# Side-chain changes in a minibinder against SdhE

Target, the FAD assembly factor SdhE from Maricaulaceae: MSDNPFSDPNTPIDPQDRLKRLTFRAWRRGFKEADLIMGRFADTKLYSLSAEEVDEFERLLDAPDTEVYGWICGTIETPPNYEGPVLDALKAFDFEALADQGDGPSS

Starting minibinder, 89 residues: QNKYEFLYDEEFLKAVRKMEDRLYYVYVKLKNEKNKEIKEKIYKKYIKKLNKQYIKELKKFESKEEKKFYRSRYIKYLISLIEVLKRNQ

Computed backbone of the complex, before any changes:
Amino acid sequence: MSDNPFSDPNTPIDPQDRLKRLTFRAWRRGFKEADLIMGRFADTKLYSLSAEEVDEFERLLDAPDTEVYGWICGTIETPPNYEGPVLDALKAFDFEALADQGDGPSS
Amino acid sequence: QNKYEFLYDEEFLKAVRKMEDRLYYVYVKLKNEKNKEIKEKIYKKYIKKLNKQYIKELKKFESKEEKKFYRSRYIKYLISLIEVLKRNQ
């Protein structure tokens, strides 16, 4: 875990803490549909991603939620600099198959 | 198109990331603390720091869209802190 971000935001992050932080962020999006897609993807797939794929996931979390949702659903054209294997996996992700399990944020 | 990713200011995204890191830090401290009185003390200490930084950062943004995005994320994370405070009471 990074030390105290109130005083030193540049402290190196433990790789395991990084994934927990991304999962936390993934579940806390601007609307419920984005929560479910990004949060459930993080809960089920994030720990199997390569370091480069984790970087891609983080960039997607930084982007506007309405745009990312539109790219995933195919209603908005994906900009070339956001294309990648994680976005491809998100487009194919059956997040609704998990909806009946009553899962919410675990982190 | 230039309306979304090209309009994202690096300084804006940096401010959002810093806010998210601070809220996550407090979330973990609250989640890991089992003593009710200490947990409340941690919350009261850090909520003052979080709100002060939130107001400071919000004043820097010129557009209503940036302010709305930042506020929306801040509130979403604050709800998570409140949920942790209420859990197992």

The site centered on a helical stretch of SdhE bearing Arg21, Phe24 and Arg25, followed by Arg28 in a loop. The binder's first and third helices covered this stretch, while its first and second helices met the target's N-terminal tail around Phe6. All structures and outcomes here came from a prediction model, and none was measured in an experiment.

## The binder's N-terminal loop and third helix

The first candidate had tyrosine in place of Lys3 and histidine in place of Phe69, and its predicted binding was stronger. Neither old residue had a lasting contact with SdhE. Tyr3 now rested against target Pro79, while His69 remained unengaged, and binder Tyr4 and Leu7 picked up target Asn81 and Tyr82, respectively. A ring against proline is plausible chemistry, but neither change was tried alone, so the credit could not be assigned. Both entered the working design.

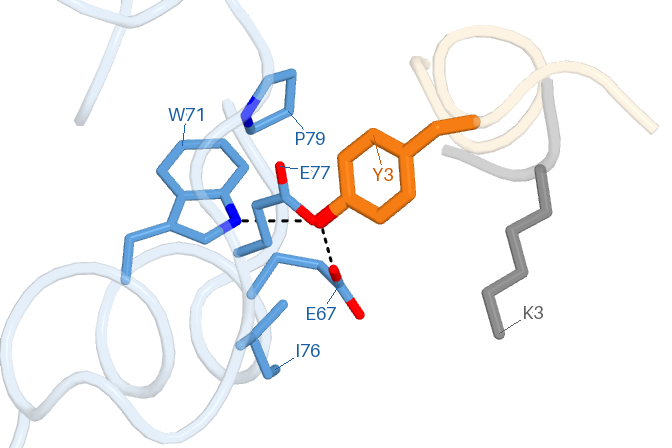
Tyrosine in place of Lys3 near target Glu67, Trp71 and Pro79, with the old binder laid onto the new pose, the old side chain gray, the new one orange and target residues blue. Dashes in these pictures mark polar contacts in a single prediction; the text counts only contacts that most of the models share.

Aspartate in place of Tyr77, on the third helix, was predicted to diminish binding sharply. The tyrosine had lain against target Phe24 and Arg28, whereas aspartate only grazed Arg28, and the binder settled differently. A short carboxylate apparently could not replace the ring's broad surface, even beside an arginine. Tyr77 stayed.

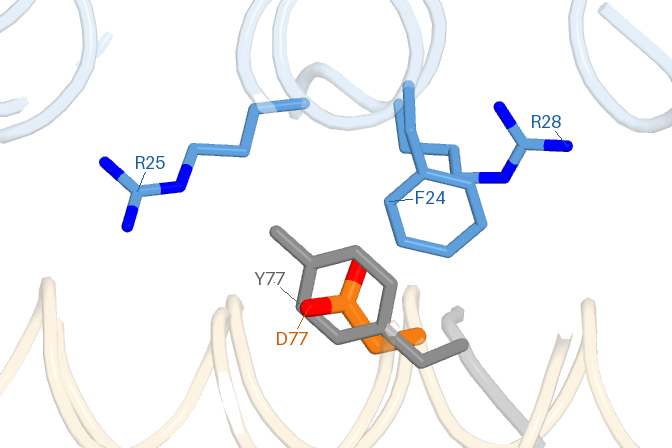
Aspartate in place of Tyr77, with target Phe24, Arg25 and Arg28.

## The first helix and the target's central patch

With leucine in place of Asn32, the candidate ranked about level with the working design. Asparagine had only brushed target Met1, and leucine found no regular partner, so this position seemed peripheral. The change was dropped.

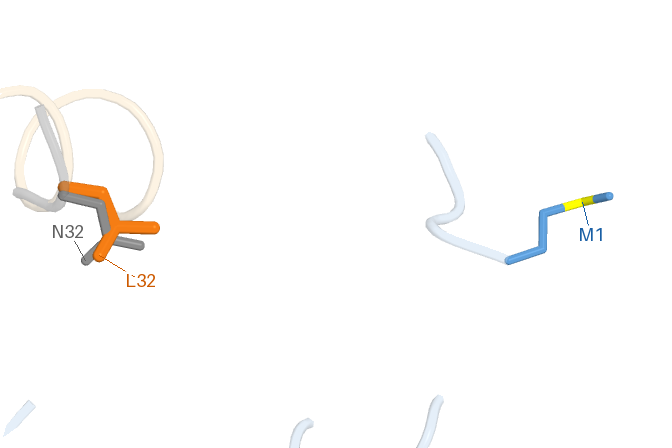
Leucine in place of Asn32, with target Met1.

Histidine in place of Tyr25, together with glutamine in place of Arg73 on the third helix, gave weaker predicted binding. Tyr25 had covered the target's tail from Asp3 to Phe6, but histidine kept only Pro5. Glutamine lost the arginine's hydrogen bond to the backbone of target Arg28 and scarcely reached Asp65. The binder also moved on the target. Either change could have been responsible, and neither was kept.

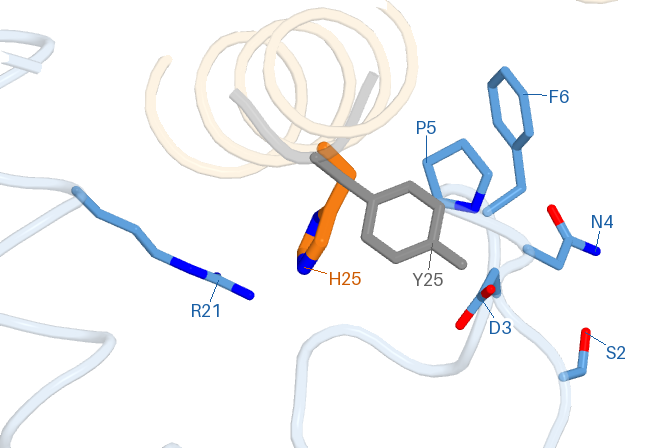
Histidine in place of Tyr25, with target Ser2 through Phe6 and Arg21.

Glutamate in place of Tyr27 left predicted binding essentially unchanged. It still touched target Phe24, and it exchanged a hydrogen bond to the Ser107 backbone for a salt bridge with Arg28. That looked like an even trade, and the working design retained tyrosine.

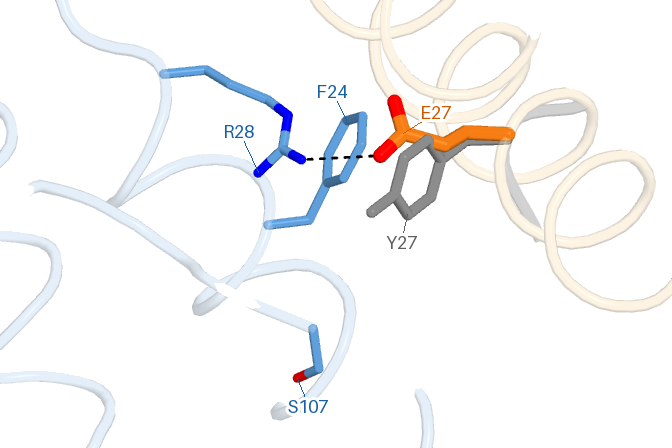
Glutamate in place of Tyr27, with target Phe24, Arg28 and Ser107.

A candidate with glutamate in place of Tyr24 was much less likely to bind, by the model, and was set aside. The ring had spanned target Lys20, Arg21 and Phe24, while glutamate touched only Phe24 and formed no salt bridge with either basic residue. Lysine and arginine have long hydrocarbon stems, and covering these probably mattered more here than matching their charge.

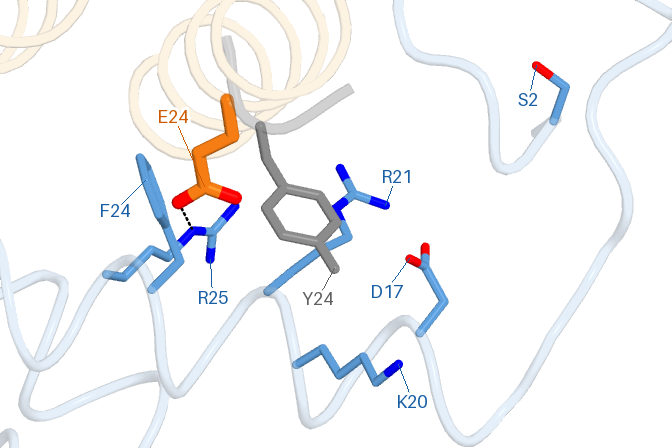
Glutamate in place of Tyr24, with target Asp17, Lys20, Arg21, Phe24 and Arg25.

## The edges of the interface

Phenylalanine in place of Tyr3 made little difference to predicted binding. The ring stayed against target Pro79 and also reached Asn81, suggesting that the hydroxyl was dispensable. Tyr3 remained in the working design.

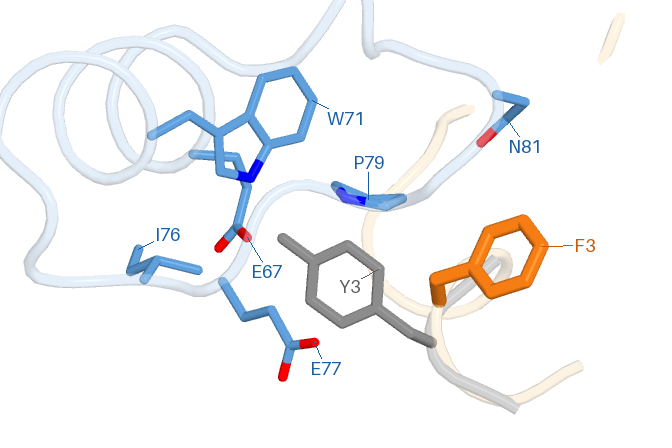
Phenylalanine in place of Tyr3, with target Glu67, Trp71, Pro79 and Asn81.

Next door, leucine in place of Tyr4 ranked about the same and was not adopted. Tyrosine had leaned on target Pro79 and Asn81, and leucine held neither. Those contacts seemed to contribute little, a reminder that touching the target does not make a residue important.

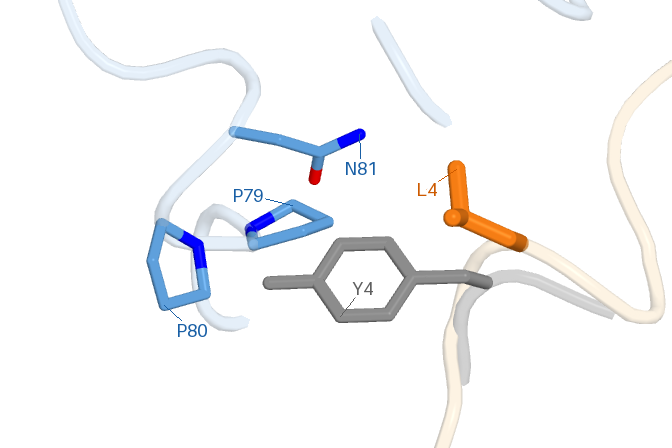
Leucine in place of Tyr4, with target Pro79, Pro80 and Asn81.

Glutamate in place of Lys31, on the first helix, was expected to bind about as well as the working design. It gave up a hydrogen bond to the backbone of target Ser107 without finding a replacement. A bond to a probably mobile chain end may be worth little. Lys31 stayed.

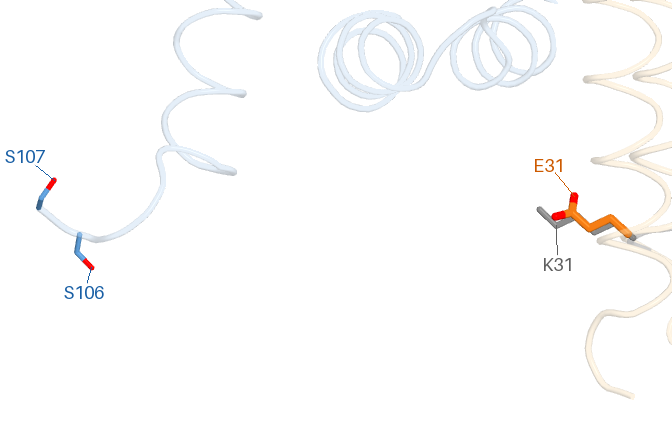
Glutamate in place of Lys31, with target Ser106 and Ser107.

## The target's N-terminal tail and Arg21

With aspartate in place of Tyr25, predicted binding held steady. Of the tyrosine's contacts along the target's tail, only Phe6 survived, but the carboxylate hydrogen-bonded to the side chain and backbone of Ser7 and formed a salt bridge with Arg21. Polar gains appeared to offset the lost ring, and the change was not carried forward.

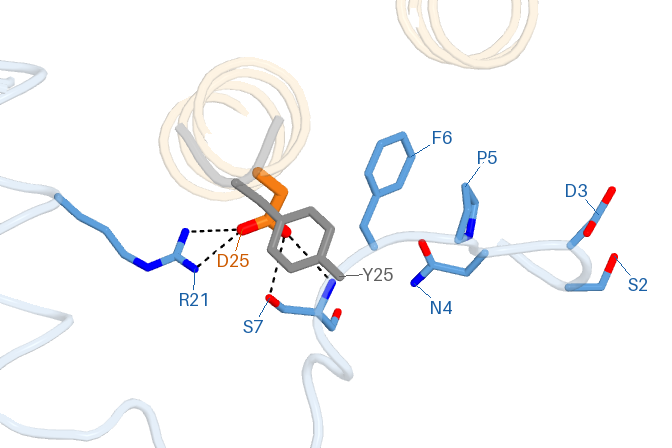
Aspartate in place of Tyr25, with target Ser2 through Ser7 and Arg21.

Valine in place of Tyr24 ranked lower, so tyrosine stayed. Valine kept contact with target Arg21 and Phe24 but fell short of Lys20. Being hydrophobic was apparently not enough without the ring's reach.

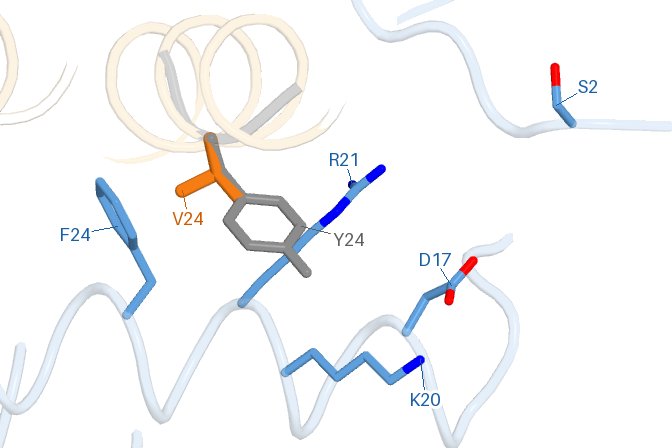
Valine in place of Tyr24, with target Asp17, Lys20, Arg21 and Phe24.

Glutamate in place of Tyr25 was predicted to boost binding and joined the working design. Like aspartate, it traded the ring's tail contacts for hydrogen bonds to target Ser7 and a salt bridge with Arg21, and binder Tyr46 moved against target Pro5. Unlike aspartate, it also lay along Arg21. Its extra methylene may have let the same polar bonds form with a better fit. Binder Tyr3 lost target Pro79 in this model, so that contact did not appear essential.

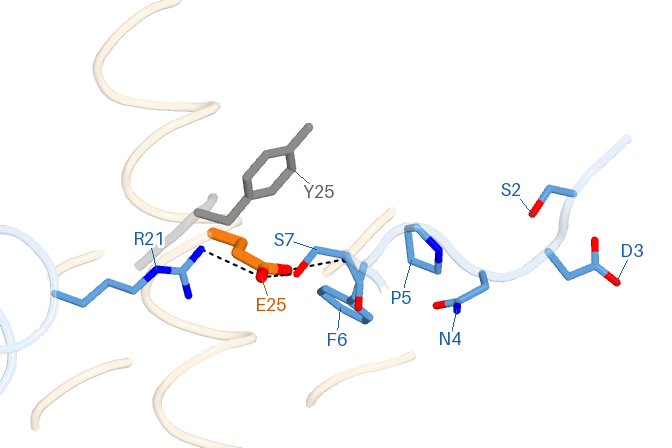
Glutamate in place of Tyr25, with target Ser2 through Ser7 and Arg21.

## Around target Asn81, Arg28 and Glu67

Aspartate in place of Glu5, in the binder's N-terminal loop, ranked neither higher nor lower. Glutamate had skimmed target Asn81 and Tyr82, while aspartate sat against Asn81 and hydrogen-bonded to it. Such a bond at the rim may gain little over bonding to water. Glu5 was retained.

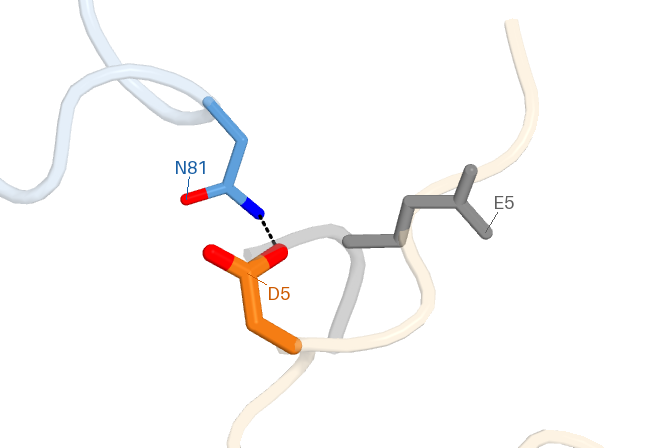
Aspartate in place of Glu5, with target Asn81.

Lysine in place of Tyr27 was expected to make a far weaker binder. It preserved the contact with target Phe24 and the hydrogen bond to the Ser107 backbone, but brought a positive charge close to Arg28. Since glutamate had been tolerated here, repulsion was the likely cause. The change was discarded.

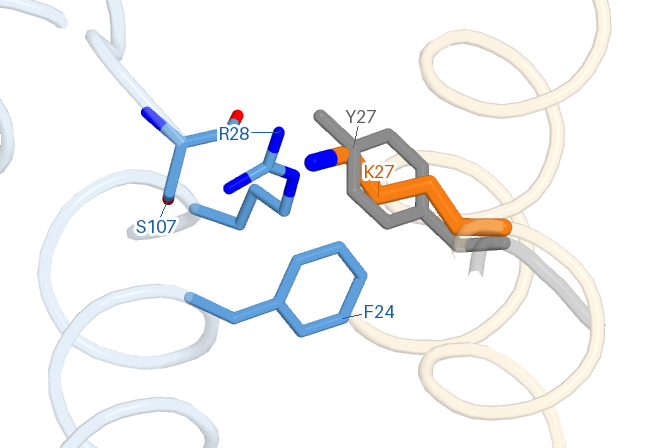
Lysine in place of Tyr27, with target Phe24, Arg28 and Ser107.

With arginine in place of Leu7, the candidate was more likely to bind, by the model, and became the working design. Leucine had rested against target Pro64, Glu67 and Trp71. Arginine lost Trp71 but kept Pro64, formed a salt bridge with Glu67 and hydrogen-bonded through its own backbone to Tyr82. Its stem and charged tip seemed well suited to a proline beside an acid. Binder Phe6 also gained target Asn81 and Tyr82, and binder Tyr27 gained a hydrogen bond to target Arg28.

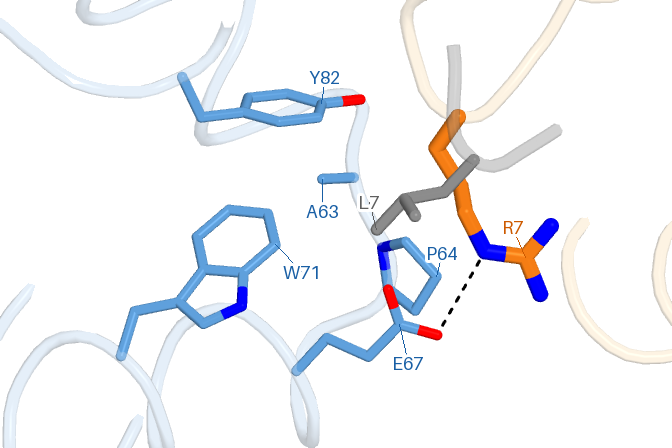
Arginine in place of Leu7, with target Ala63, Pro64, Glu67, Trp71 and Tyr82.

## Either side of target Phe24

Tryptophan in place of Tyr24 ranked far lower and was not kept. It touched target Lys20, Arg21 and Phe24 just as tyrosine had, so the local contacts did not explain the drop. Farther away, binder Phe6 lost target Arg59 and Asn81, and binder Arg7 lost target Pro64. The bulkier ring may have disturbed how the binder sat.

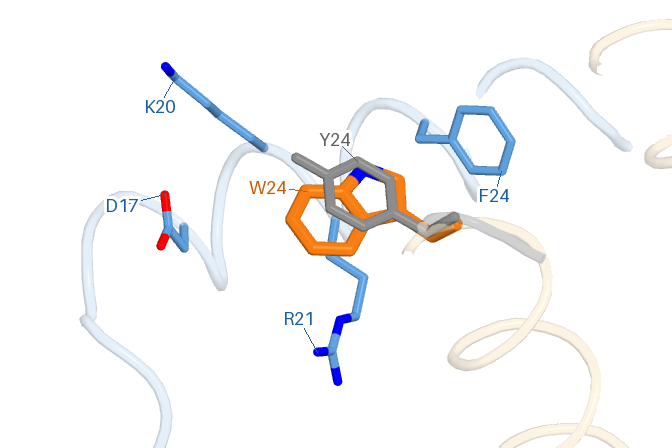
Tryptophan in place of Tyr24, with target Asp17, Lys20, Arg21 and Phe24.

Leucine in place of Tyr27 gave much weaker predicted binding, and tyrosine stayed. The model could not place this binder reliably, so there were no new contacts to interpret. Tyrosine had touched target Phe24 while hydrogen-bonding to Arg28 and the Ser107 backbone, and a leucine side chain can make no such bonds. The position may need an oxygen able to pair with Arg28, which tyrosine and glutamate offered and lysine and leucine did not.

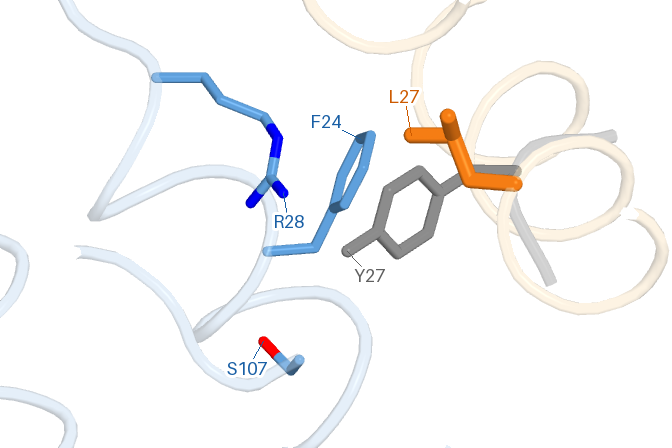
Leucine in place of Tyr27, with the variant laid onto the earlier design's pose near target Phe24, Arg28 and Ser107.

## The whole interface

The best design overall carried Tyr3, Arg7, Glu25 and His69. It ranked far higher than the starting binder, and its interface was predicted with confidence.

Final sequence: QNYYEFRYDEEFLKAVRKMEDRLYEVYVKLKNEKNKEIKEKIYKKYIKKLNKQYIKELKKFESKEEKKHYRSRYIKYLISLIEVLKRNQ

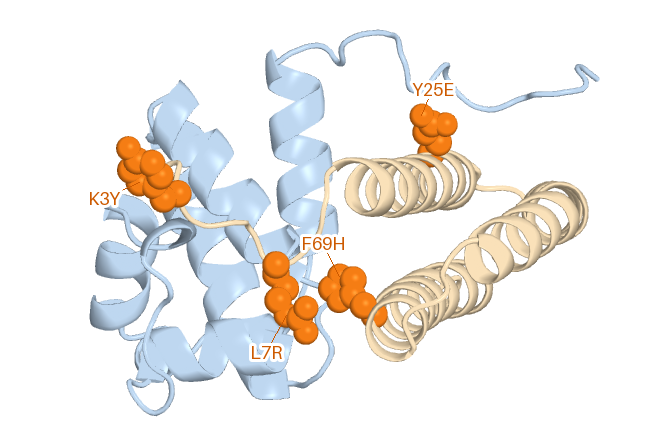
The whole final complex, with the target pale blue, the binder pale orange and the side chains that differ from the start as orange spheres.

The predictions favored tyrosines at binder positions 24, 27 and 77, gathered around target Phe24 and the neighboring basic side chains. Position 24 was the most particular, accepting none of glutamate, valine or tryptophan. Position 27 tolerated glutamate as well as tyrosine, while position 77 lost heavily with aspartate.

Around that core, the model favored charges with a specific partner: glutamate at binder position 25 for target Arg21 and Ser7, and arginine at position 7 for target Glu67. The changes tried singly at binder positions 3, 4, 5, 31 and 32 mattered little. By these predictions, the things to avoid were a positive charge or a plain aliphatic side chain at position 27, beside target Arg28, and giving up the rings at 24 or 77 for acids merely because the target surface was basic.